Designing a minibinder for SgcQ

The target is the bacterial Sgc region protein SgcQ.

Target sequence: MTPAVLNFLRGRRHPALIGVVHLGALPGAPRYGGDLPLVLERAVADALAIAEGGGDAIIVENFGDIPFRRDRVDPETVAAMALATARVQRAVGELAVGVNVLRNDARAALGLCAATGAEFLRVNVHCGAAVADQGLLEGRADETLRERARLGLACAILADVHVKHAEPLAGGTIADAARDALRRGLADGLVVSGAGTGEAADPAALEAVRQACPEAPLLLGSGLSLENAGDYRRLIDAAIVGTSIKLGGRVDRPVDPERVAALCSALAGRP

Starting binder sequence: SRKAYLRAIIAALERFAASATPAEGDRRLARMQGFPDEDDEDEDEEDEDERYKDAWTVQQDIEYYRRRLAR

The structures and binding effects described here are predicted by computer models, and none has been measured in an experiment.

1. What happens when Q33F puts an aromatic ring in the binder's second helix? Result: Predicted binding is weaker, and the starting sequence remains the working design. The swap replaces an amide that can form hydrogen bonds with a large, nonpolar side chain. Neither the starting binder nor this variant settles into a reliable position on the target, so no particular contact can be blamed.

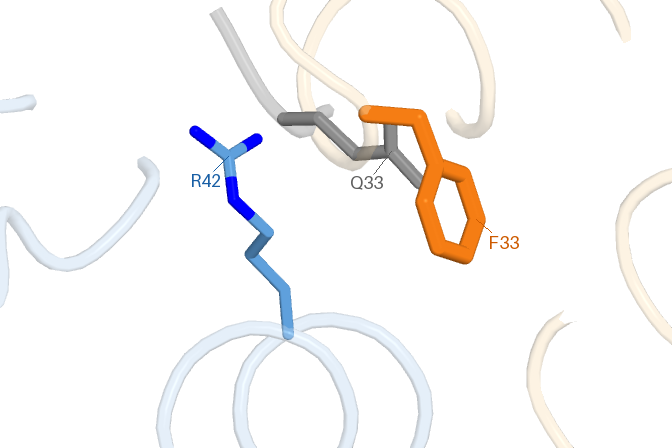
Q33F near the target's Arg42, with the old binder laid onto the new pose, the old side chain in gray, the new one in orange and target residues in blue. Throughout, dashed lines are the polar contacts of just the one model drawn; some don't hold up in repeat predictions, and the text doesn't count them.

2. How does the binder respond to R28E in its second helix together with D37N in a loop? Result: Predicted binding is probably weaker, and neither swap is kept. The first turns a positive charge negative, while the second neutralizes a negative charge with little change in shape. The placement on SgcQ is uncertain before and after, which leaves the outcome unexplained.

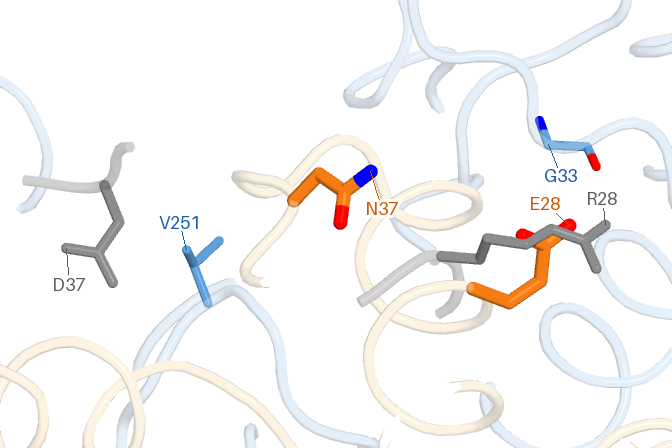
R28E and D37N, shown with the target's Gly33 and Val251.

3. What does I9V do in the binder's first helix? Result: The variant has weaker predicted binding and is set aside. Valine is branched and hydrophobic like isoleucine, but one carbon smaller and somewhat less suited to a helix. Either difference could matter, though neither design has a dependable pose in which to check.

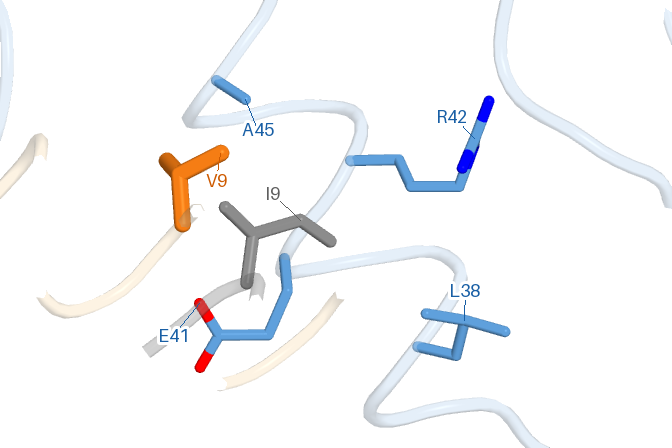
I9V with the target's Leu38, Glu41, Arg42 and Ala45.

4. Does F35Y, in a binder loop, make a difference? Result: It weakens predicted binding, so the working design is unchanged. Tyrosine keeps the ring of Phe35 and adds a polar hydroxyl at its tip. The model cannot place either version with confidence, so there are no contacts to account for the loss.

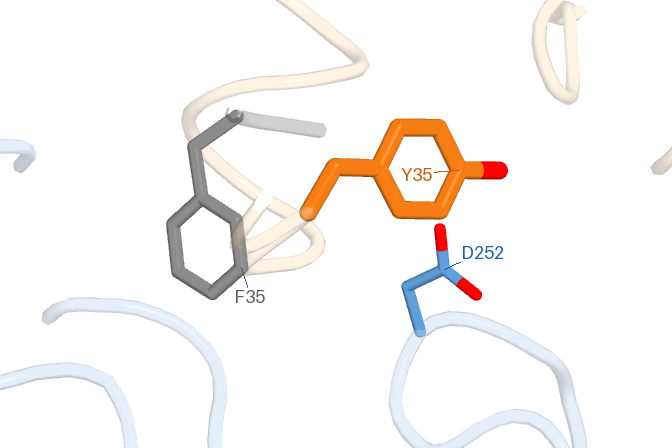
F35Y beside the target's Asp252, with the old binder laid onto the new pose.

5. What comes of L29Y in the binder's second helix? Result: Predicted binding is much stronger, and this variant becomes the working design. With Leu29 the binder has no well-defined position, but with Tyr29 it docks confidently. The new side chain rests against the target's Leu38 and forms a hydrogen bond to Arg42, about one turn along the same target helix. Tyrosine plausibly suits this spot because its ring can cover a hydrophobic residue while its hydroxyl reaches a polar one, a combination leucine cannot offer.

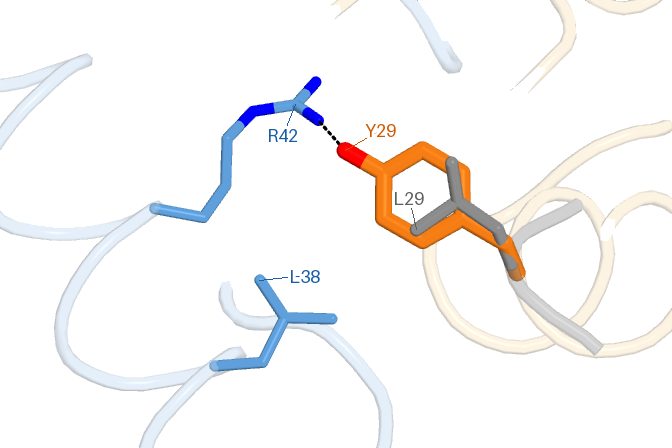
L29Y with the target's Leu38 and Arg42.

6. What follows from pairing P36E, in a binder loop, with D61T, in the fourth helix? Result: The pair gives stronger predicted binding, and both swaps join Tyr29 in the working design. The binder's Pro36 only grazes the target's Arg31, and Glu36 makes no lasting contact. The binder's Asp61 forms a salt bridge with the target's Arg42 and leans on Pro254, whereas Thr61 gives up the bridge and just brushes the proline.

The gains appear elsewhere. The binder's Gln33 now hydrogen-bonds to the target's Arg42, and its Phe35 gains a backbone hydrogen bond to the target's Arg31. The binder's Arg51 also no longer sits close to that Arg31, which should ease repulsion between positive charges. This rearrangement may outweigh the lost salt bridge, but neither swap can be credited separately.

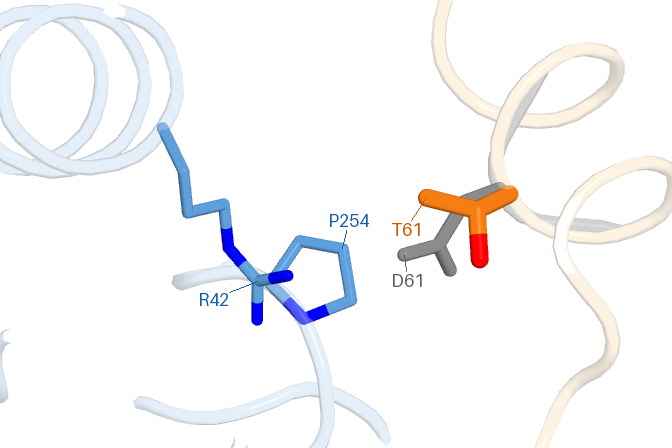
D61T with the target's Arg42 and Pro254.

7. What is the effect of Y64D in the binder's fourth helix? Result: Predicted binding becomes far weaker, and Tyr64 stays. The tyrosine lies against Leu247 and Pro254 in a target loop and hydrogen-bonds to the backbone of Val255. With aspartate, the binder loses its defined pose. A short, charged side chain probably can neither cover this nonpolar patch nor reach the same backbone partner.

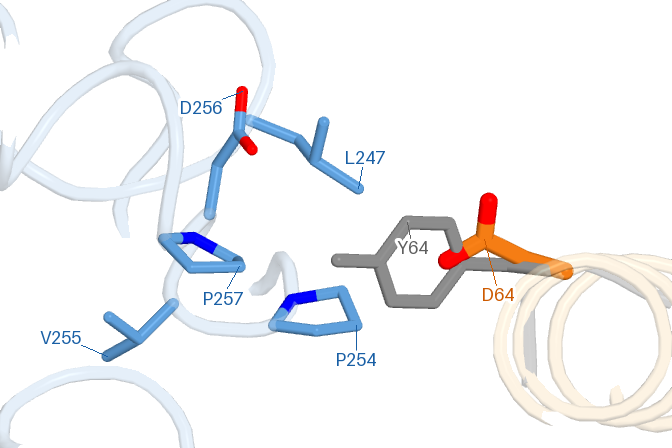
Y64D with the target's Leu247, Pro254, Val255, Asp256 and Pro257, the variant laid onto the earlier design's pose.

8. How does the loop swap F35Y fare in the current working design? Result: Predicted binding is about the same, and Phe35 is retained. Both residues pack against the target's Asp252 and make a backbone hydrogen bond to its Arg31, so the hydroxyl appears to add nothing. The same swap weakens predicted binding in the starting sequence, a reminder that an outcome depends on the rest of the design.

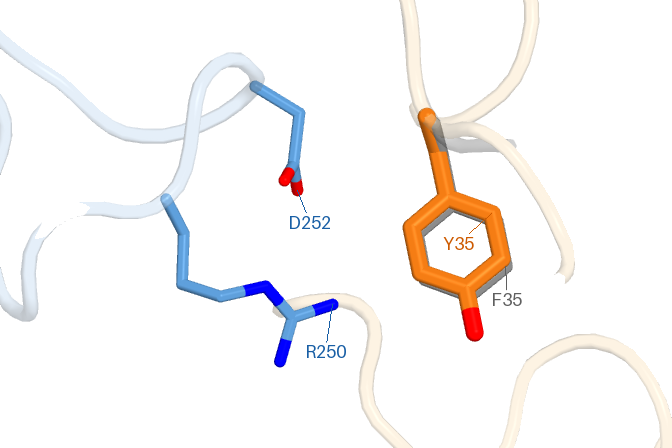
F35Y with the target's Arg250 and Asp252.

9. What happens when Y5F in the binder's first helix is combined with R68K in its fourth? Result: This variant is predicted to bind much more weakly and is dropped. In the working design, Tyr5 nestles against the target's Val44, Leu48 and Ala91, while Arg68 forms a salt bridge with the target's Glu52 and rests on Pro257. After the swaps, no reliable pose remains. Both look mild, yet phenylalanine lacks the hydroxyl, and lysine keeps the charge without arginine's reach and flat, hydrogen-bonding tip. Either or both could be responsible.

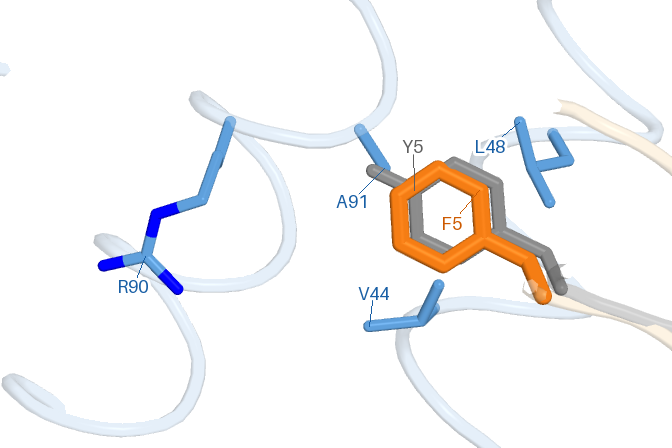
Y5F with the target's Val44, Leu48, Arg90 and Ala91.

10. And if R68K is paired with I9G, in the binder's first helix? Result: Predicted binding is far weaker here too, and the working design stands. The binder's Ile9 fits against the target's Glu41, Arg42 and Ala45, and Arg68 engages Glu52 and Pro257 as before. The variant cannot be placed with confidence. Glycine removes the packing side chain entirely and tends to destabilize helices, which could explain the loss. R68K is also a suspect, being shared with the previous variant, but it is never tested alone.

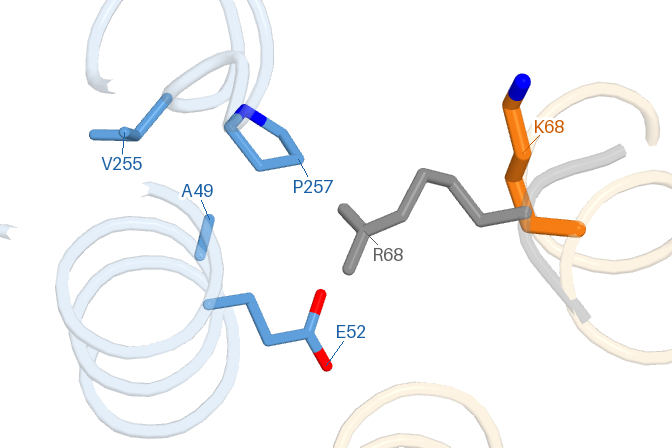
R68K with the target's Ala49, Glu52, Val255 and Pro257, the variant laid onto the earlier design's pose.

11. Does Q60E, in the binder's fourth helix, change anything? Result: Predicted binding hardly moves, and the swap is not adopted. Neither Gln60 nor Glu60 keeps up a contact with SgcQ. The added negative charge presumably lies too far from any partner to attract or repel it much.

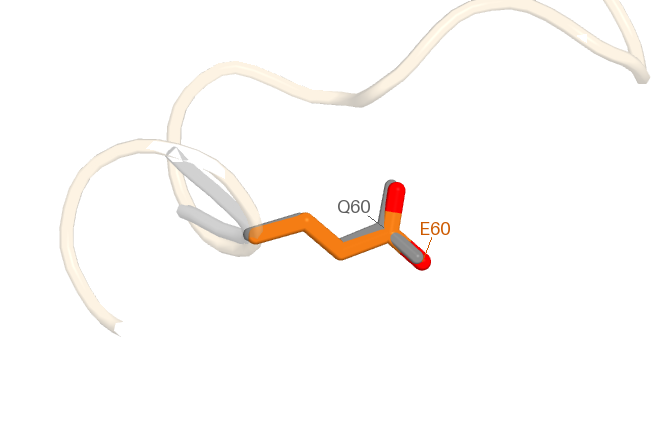
Q60E, with no target residue close enough to be drawn.

12. What do R28Q in the binder's second helix and F35L in its loop do together? Result: They make predicted binding weaker, so both are discarded. Gln28 sits more closely against the target's Gly33 than Arg28 does. Leu35 keeps the backbone hydrogen bond to the target's Arg31, but loses the ring's packing against Asp252.

Other residues are affected too. The binder's Trp56 gains a backbone hydrogen bond to the target's Asp252, while the binder's Met32 loses its packing against Gly24, Leu38 and Val39. The lost packing seems to cost more than the new contacts return, although the two swaps cannot be judged apart.

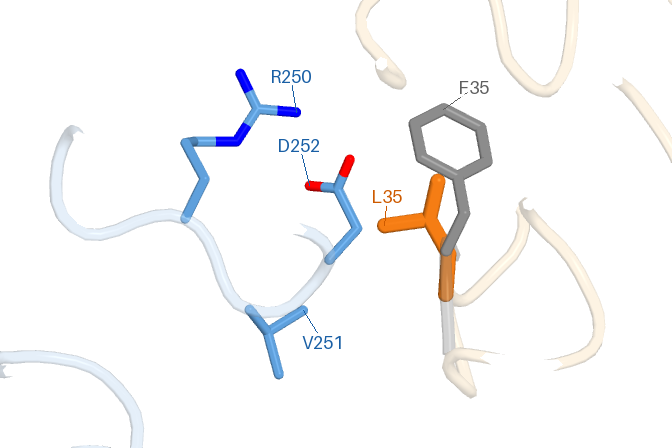
F35L with the target's Arg250, Val251 and Asp252.

13. What does F16W bring to the binder's first helix? Result: Predicted binding is essentially unchanged, and the working design keeps Phe16. Phenylalanine lies against the target's Asp35 and Leu38. Tryptophan preserves those contacts and extends to Gly33. There seems to be room for a larger ring, but an extra contact need not mean better binding.

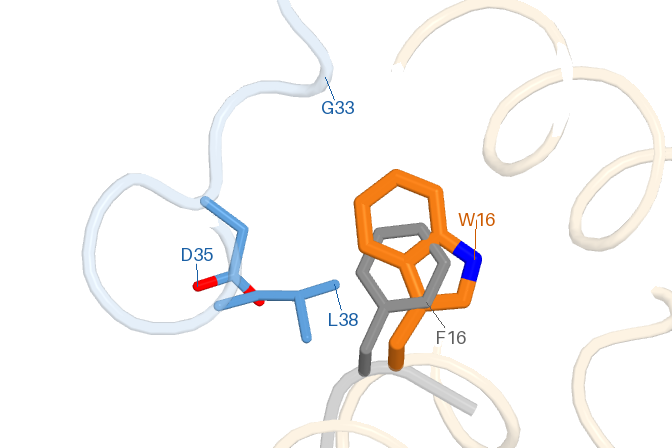
F16W with the target's Gly33, Asp35 and Leu38.

14. How does the design fare with L13K in its first helix? Result: Much weaker binding is predicted, and the swap is rejected. The binder's Leu13 packs directly against the target's Leu38, and with lysine the binder no longer has a dependable pose. The likely reason is that a hydrophobic pairing is replaced by a charged group that is costly to shield from water.

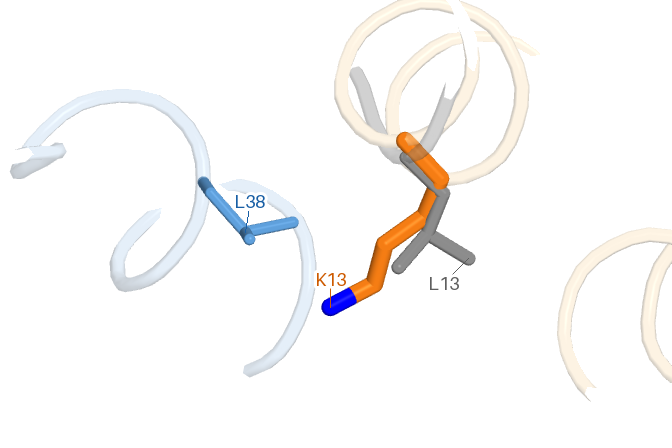
L13K with the target's Leu38, the variant laid onto the earlier design's pose.

15. What about L13V at the same position? Result: Predicted binding is weaker, though less so than with lysine, and Leu13 stays. Valine is hydrophobic but shorter, and it only skims the target's Leu38, where leucine packs against it. Together, the two variants suggest that this position needs both nonpolar character and enough reach.

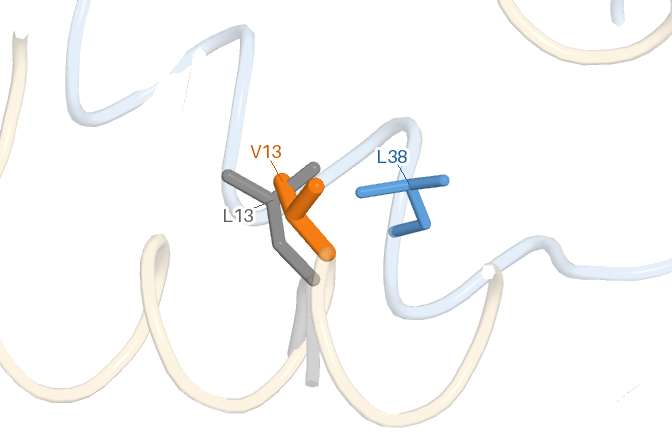
L13V with the target's Leu38.

The best design overall is that of variant 6, carrying L29Y, P36E and D61T. It has a confidently modelled interface and far stronger predicted binding than the starting binder.

Final binder sequence: SRKAYLRAIIAALERFAASATPAEGDRRYARMQGFEDEDDEDEDEEDEDERYKDAWTVQQTIEYYRRRLAR

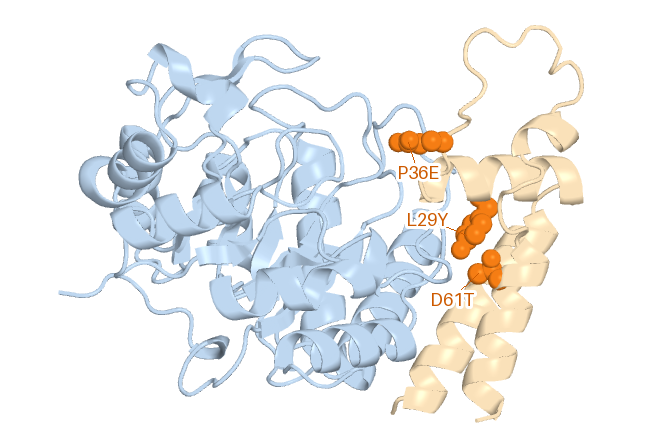
The whole final complex, with the target in pale blue, the binder in pale orange and the side chains that differ from the start as orange spheres.

Against SgcQ, the predictions favor hydrophobic cover around the target's Leu38, supplied by the binder's Ala12, Leu13, Phe16, Tyr29 and Met32. Position 13 does best with leucine among the residues tried, while position 16 accepts phenylalanine or tryptophan. Tyrosine at 29 gives the clearest gain, combining packing with a hydrogen bond to the target's Arg42, which the binder's Gln33 also engages.

On the target loop spanning Leu247 to Val255, the models favor aromatic side chains. The binder's Tyr64 provides packing and a hydrogen bond to the target backbone, with Trp56 and Tyr65 contributing untested contacts, and position 35 takes phenylalanine or tyrosine. The binder's Tyr5 and Ile9 pack against the target's helical surface, and its Arg2 and Arg68 pair with Glu52. These are sensible to keep, though their individual contributions to the docked design are not isolated.

The predictions argue against placing charge on the nonpolar contacts at binder positions 13 and 64, shortening Leu13, or assuming that similar-looking residues are interchangeable at the interface. Added charge away from the target, as at position 60, offers no predicted benefit.